Designing a nanobody against flagellar protein FliT

Our starting design is a 119-residue nanobody, modelled against helices and adjoining loops of the flagellar protein FliT from Burkholderiaceae.

The target sequence: MTWTDDQLADYETALETIGNVIAIASRDITEEREKSRPDVRRIDELLELQKRLSGERRSLRIDDDAAVQKAIAAYGQIVRSSELAR

The starting nanobody: EVQLVESGGGLVQAGGSLRLFCAASGFSFRFYLMAWLRQAPGKRREWVALIARGGNTNYAKSVKDRFTISRDNAKNTVSLQMNSLKPEDTAIYFCAKADIRGGKKRLSWGQGTQVTVSS

Every structure here is a computed model, and every binding outcome is a prediction rather than a measurement. Numbering runs sequentially along each chain, not by an antibody scheme.

The nanobody's framework residue Trp47 and CDR2 residues Leu50 and Asn58 gather around the target's Trp3. In CDR1, Leu33 rests against the target's Leu8 and Glu12. From CDR3, Ile100 meets target Leu8 and Ala9, while Arg101 and Lys105 form salt bridges to target Glu16 and Asp6, respectively. Each round makes replacements in the best nanobody so far, which we call the working design.

Round 1. With arginine in place of Leu107 in CDR3, predicted affinity falls. The leucine only grazes the target's Asp5 and Leu8, and the variant cannot be placed reliably, so the contacts leave the loss unexplained. Leucine stays.

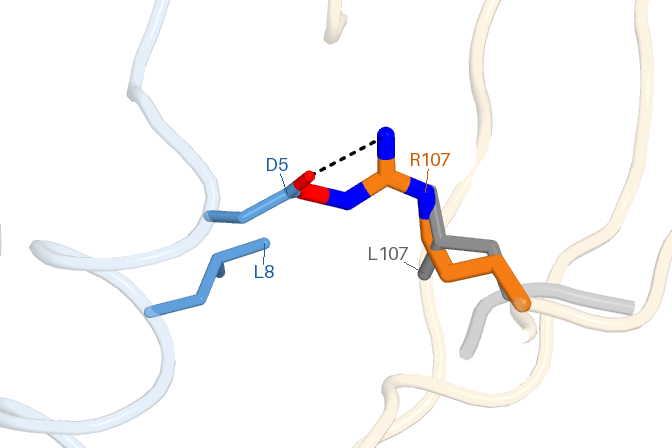
Arginine in place of Leu107 near target Asp5 and Leu8, with the old side chain gray, the new one orange and target residues blue. Dashes in these pictures mark polar contacts in a single prediction; the text follows the consensus of the predictions, so the two can differ.

Round 2. Leucine in place of Tyr59 in CDR2 leaves the prediction about level. The tyrosine brushes the target's Trp3 and Arg61; the leucine hydrogen-bonds to that arginine through its backbone, which needs no particular side chain. We keep tyrosine.

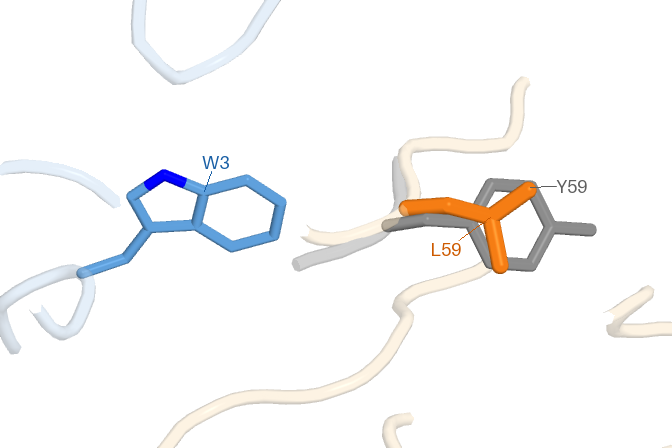
Leucine in place of Tyr59, beside target Trp3.

Round 3. Serine in place of Leu50 in CDR2 makes a far poorer predicted binder. Leucine lies against the target's Trp3, whereas the variant finds no convincing position. A small polar side chain probably cannot supply the hydrophobic cover that ring needs. Leucine remains.

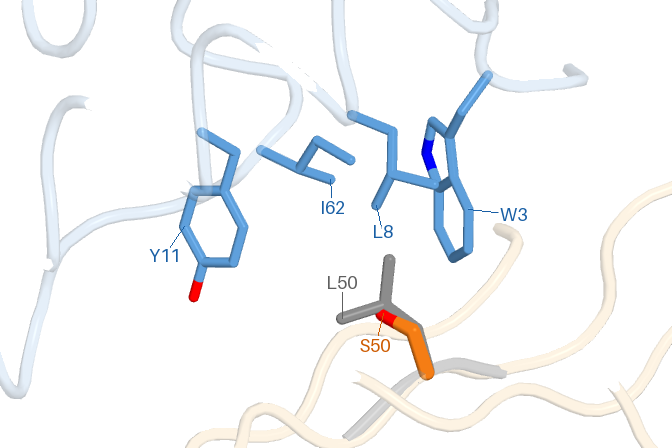
Serine in place of Leu50, laid onto the earlier pose, with target Trp3, Leu8, Tyr11 and Ile62.

Round 4. We try tryptophan in place of Asn58 in CDR2 and leucine in place of Ala98 in CDR3, and predicted affinity falls sharply. Asn58 nestles among the target's Trp3, Arg61 and Ile62, hydrogen-bonding to Tyr11, Arg61 and the backbone of Ile62. Ala98 just reaches target Leu8. The new complex is uncertain; added bulk at either position could be responsible, and neither replacement is kept.

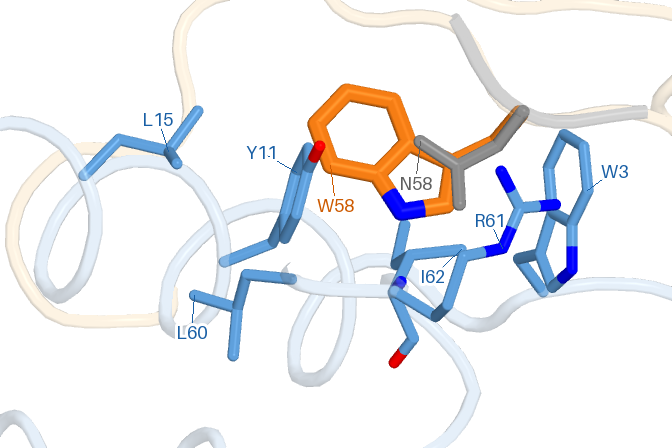
Tryptophan in place of Asn58, laid onto the earlier pose, with target Trp3, Tyr11, Arg61 and Ile62.

Round 5. Valine in place of Asn58, together with asparagine in place of Arg101, comes out behind in the prediction. No dependable arrangement emerges. Valine's side chain cannot hydrogen-bond, and asparagine cannot keep the salt bridge to target Glu16, so either loss may contribute. The working design stands.

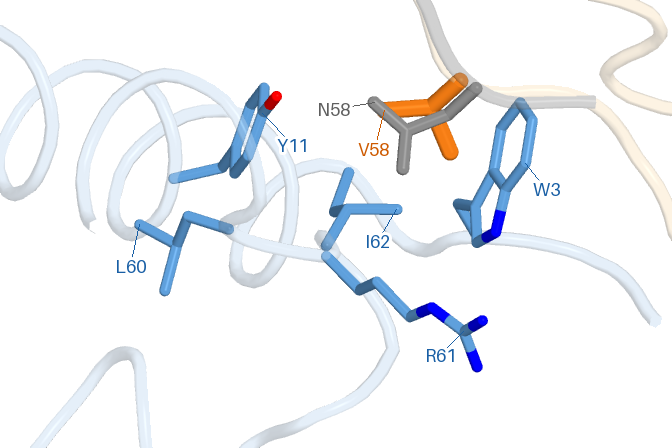
Valine in place of Asn58, among target Trp3, Tyr11, Arg61 and Ile62.

Round 6. Alanine in place of Asn58, on its own, gives a much poorer predicted binder. Its placement is unresolved, but this time the position is isolated. The asparagine's snug fit and its amide, which both donates and accepts hydrogen bonds, appear important, and we retain it.

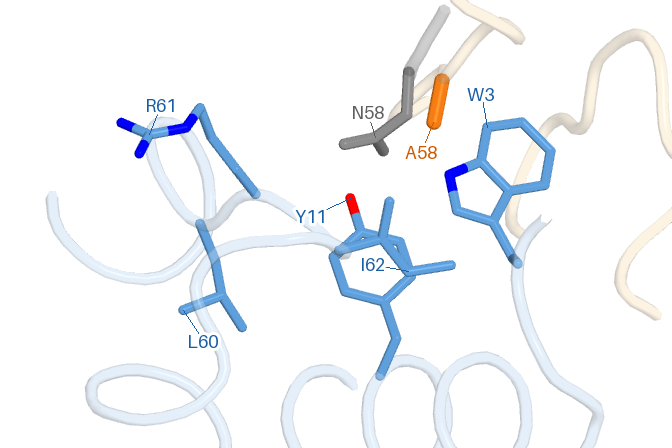
Alanine in place of Asn58, among target Trp3, Tyr11, Arg61 and Ile62.

Round 7. With histidine in place of Leu33, predicted affinity rises. Where leucine leans on the target's Leu8 and Glu12, histidine hydrogen-bonds to that glutamate, and a polar partner plausibly suits the carboxylate better. Elsewhere, Lys105 switches from target Asp6 to Asp5, Trp47 loses its hydrogen bond to the backbone of target Trp3, and Ile100 leaves target Ala9. His33 joins the working design.

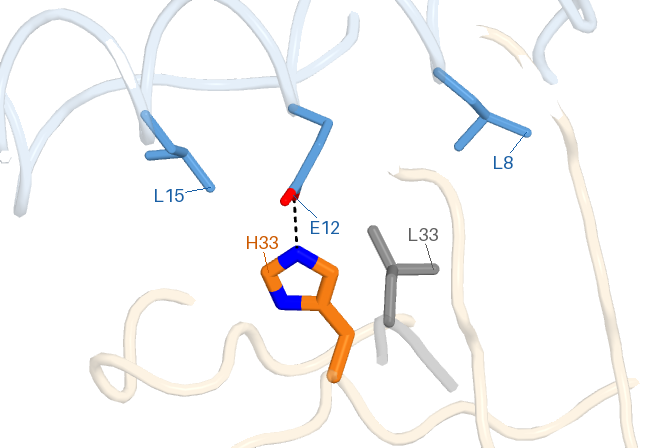
Histidine in place of Leu33, with target Leu8, Glu12 and Leu15.

Round 8. Glutamine in place of Asn56, arginine in place of Gly103 and alanine in place of Lys105 together come out ahead in the prediction. In CDR2, Asn56 touches target Arg58 and hydrogen-bonds to target Tyr11 and the Leu60 backbone; glutamine instead lies against target Arg57. In CDR3, Gly103 hardly reaches target Ala9, while arginine rests on the target's Asp6 and Ala9 and forms salt bridges with Asp6 and Asp10. Ala105 trades the salt bridge to target Asp5 for a backbone hydrogen bond, and the nanobody's Arg53 now pairs with target Glu16. Matching the acidic helix looks helpful, though this round alone cannot assign credit. All three replacements carry forward.

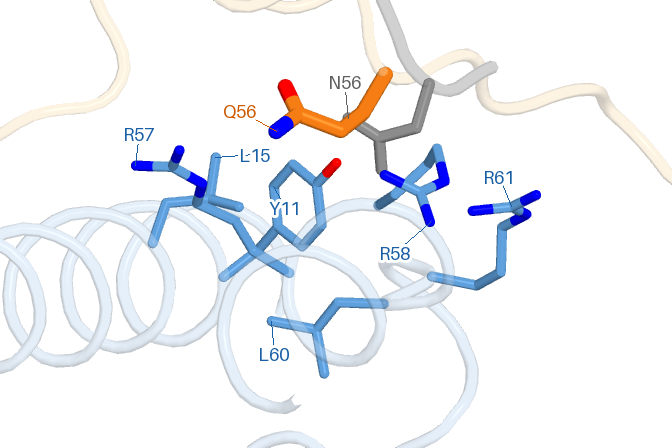
Glutamine in place of Asn56, with target Tyr11, Arg57, Arg58 and Leu60.

Round 9. Putting asparagine back in place of Gln56 leaves predicted affinity essentially unchanged. Packing against target Arg57 gives way to a hydrogen bond with its backbone and contact with target Arg58. The previous gain therefore probably comes from the CDR3 replacements. Glutamine stays.

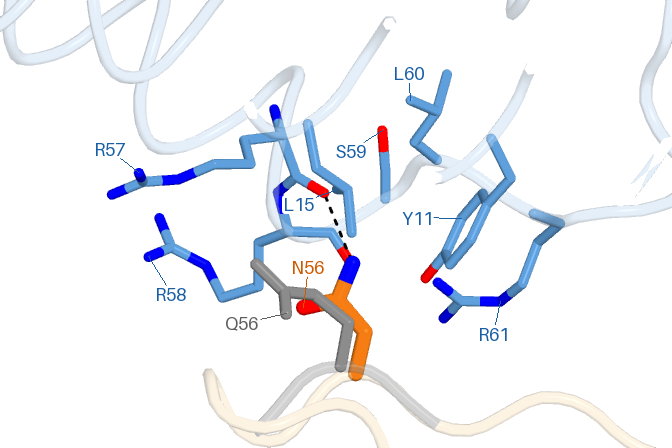
Asparagine in place of Gln56, near target Tyr11, Arg57 and Arg58.

Round 10. Glutamine in place of both His33 and Arg103 comes out far behind in the prediction. The model cannot settle on a binding position. The histidine's hydrogen bond to target Glu12 is at risk, and neutral glutamine cannot reproduce the arginine's salt bridges. We cannot separate these effects, and we keep neither replacement.

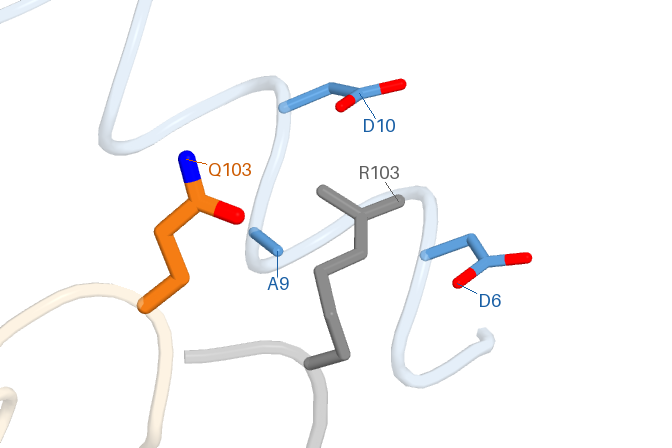
Glutamine in place of Arg103, laid onto the earlier pose, with target Asp6, Ala9 and Asp10.

Round 11. Lysine in place of Arg53 in CDR2, with isoleucine in place of Arg101, makes a better predicted binder. Arg53 has salt bridges to the target's Glu12 and Glu16, which lysine scarcely reaches. Arg101 by now rests on target Glu12, whereas isoleucine makes no lasting contact. The nanobody's Asp99 also ends up near that glutamate, negative beside negative. These contacts do not explain the gain, but both replacements enter the working design.

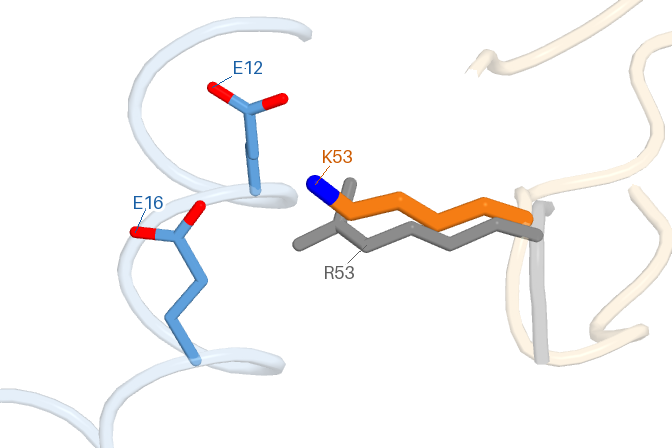
Lysine in place of Arg53, with target Glu12 and Glu16.

Round 12. With arginine in place of His33, tryptophan in place of Gln56 and glutamine in place of Asn58, predicted affinity falls steeply. The old residues engage the target at Glu12, at Leu15 and Arg57, and around Trp3 and Tyr11, respectively; the variant has no trustworthy placement. Each new side chain is larger, so crowding is plausible, though we cannot say where. We discard all three.

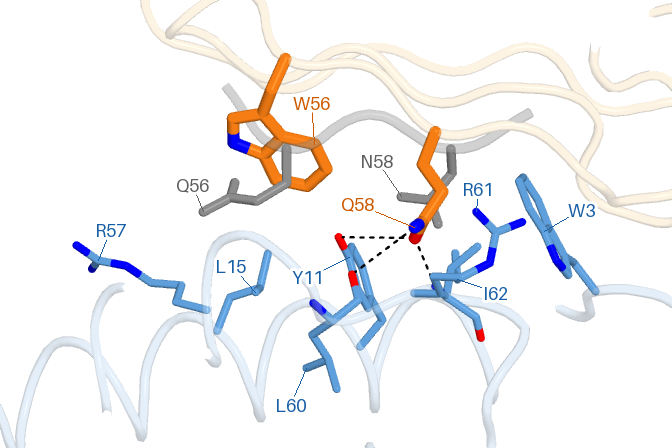
Glutamine in place of Asn58 and tryptophan in place of Gln56, with target Trp3, Tyr11, Leu15 and Arg57.

Round 13. Asparagine in place of Gln56, now in the updated working design, roughly ties in the prediction. It exchanges packing on target Leu15 and Arg57 for hydrogen bonds to target Tyr11 and the Arg57 backbone, while Lys53 gains a salt bridge to target Glu12. Either amide seems to serve, and we continue with glutamine.

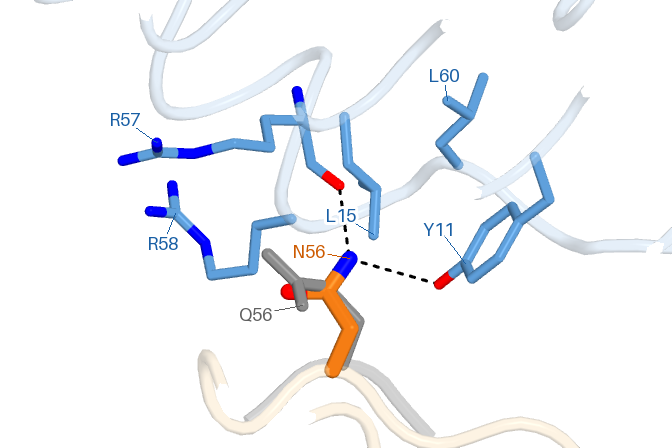
Asparagine in place of Gln56, with target Tyr11, Leu15 and Arg57.

Round 14. Asparagine in place of Gln56 plus glycine in place of Arg103 yields a far poorer predicted binder. The complex is poorly defined. Since the asparagine alone makes little difference, the loss points to position 103, where glycine has no side chain to reach target Asp6 and Asp10. The working design is unchanged.

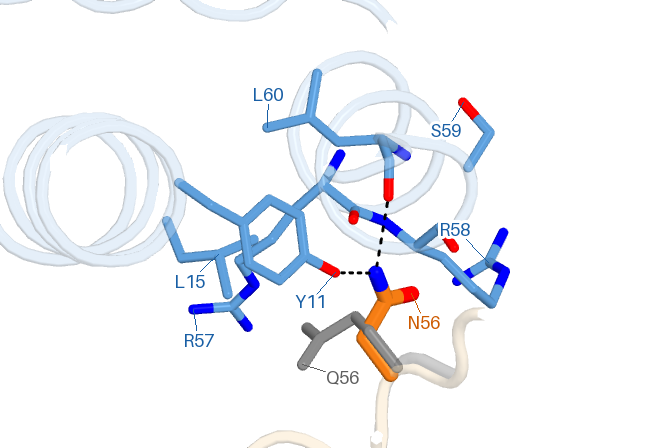
Asparagine in place of Gln56, beside target Tyr11, Leu15, Arg57 and Arg58.

Round 15. Tyrosine in place of Lys53 and aspartate in place of Asn58 come out far behind in the prediction. Lys53 only skims target Glu12 and Glu16, whereas Asn58 is closely engaged. Aspartate keeps asparagine's shape but adds charge and loses the side-chain hydrogen-bond donor. That may be the cause, but with no reliable structure and tyrosine also present, we cannot be sure. Neither is adopted.

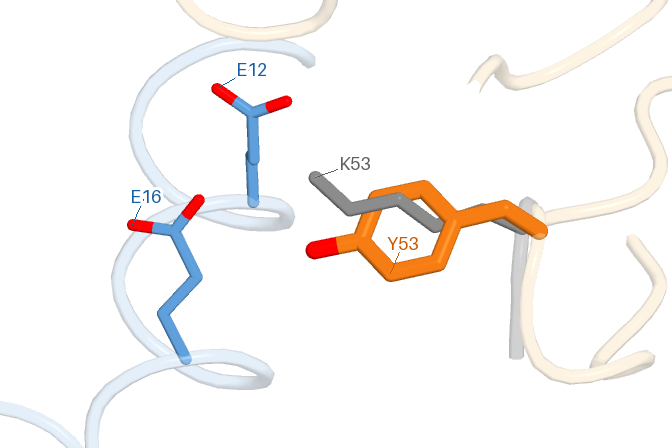
Tyrosine in place of Lys53, laid onto the earlier pose, with target Glu12 and Glu16.

Round 16. With lysine in place of Arg103, predicted affinity falls a long way. Lysine keeps the salt bridge to target Asp10 but loses those contacts the arginine makes with Asp6 and Ala9. His33 also loses its hydrogen bond to target Glu12, which now pairs with Lys53 and is no longer close to Asp99. Positive charge alone seems insufficient; arginine's broad guanidinium group probably spans the aspartates better. Arginine stays.

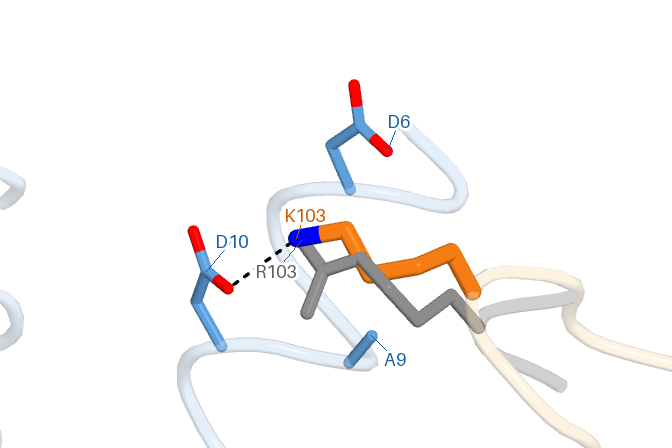
Lysine in place of Arg103, with target Asp6, Ala9 and Asp10.

Round 17. Tyrosine in place of Arg103 gives a much poorer predicted binder. Its position on the target is uncertain. A ring might cover target Ala9, but it offers no positive charge to the neighboring aspartates, which likely explains the loss. We keep arginine.

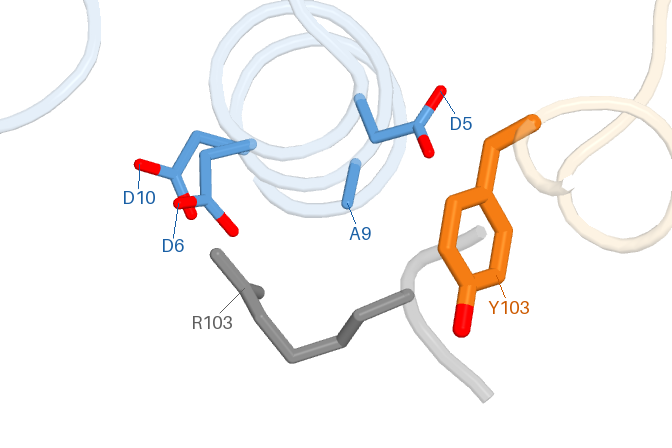
Tyrosine in place of Arg103, laid onto the earlier pose, with target Asp5, Asp6, Ala9 and Asp10.

The best design overall is the one from round 11, carrying His33, Lys53, Gln56, Ile101, Arg103 and Ala105. It is a far better predicted binder than the start, and its interface is modelled with moderate confidence.

The final sequence: EVQLVESGGGLVQAGGSLRLFCAASGFSFRFYHMAWLRQAPGKRREWVALIAKGGQTNYAKSVKDRFTISRDNAKNTVSLQMNSLKPEDTAIYFCAKADIIGRKARLSWGQGTQVTVSS

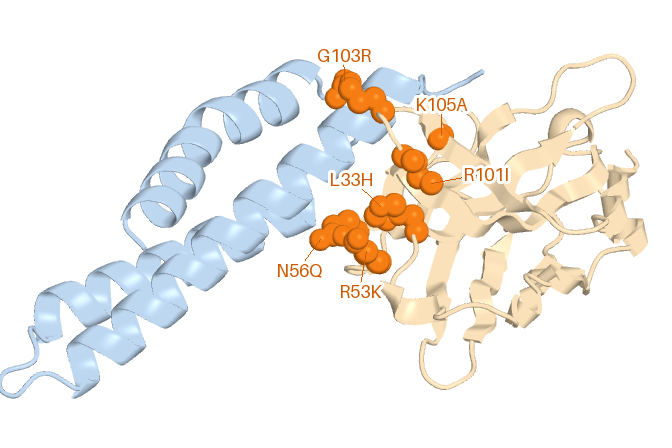
The whole final complex, with the target pale blue, the nanobody pale orange and side chains that differ from the start as orange spheres.

So what does FliT want from a binder? The predictions favor hydrophobic cover around its Trp3 and Leu8, supplied by the nanobody's Trp47, Leu50 and Ile100, of which only Leu50 is tested here. Beside that patch they favor Asn58, a compact amide that hydrogen-bonds to target Tyr11 and the Ile62 backbone. Along the acidic helix they favor His33 as a polar partner for target Glu12, and Arg103 reaching target Asp6 and Asp10. Nanobody position 56 accepts asparagine or glutamine.

The predictions argue against serine at binder position 50, arginine at 107, and replacing Asn58 or Arg103, even with lysine for the latter. Nor do they reward every salt bridge: Lys53 and Ile101 are favored as a pair despite giving up charged contacts.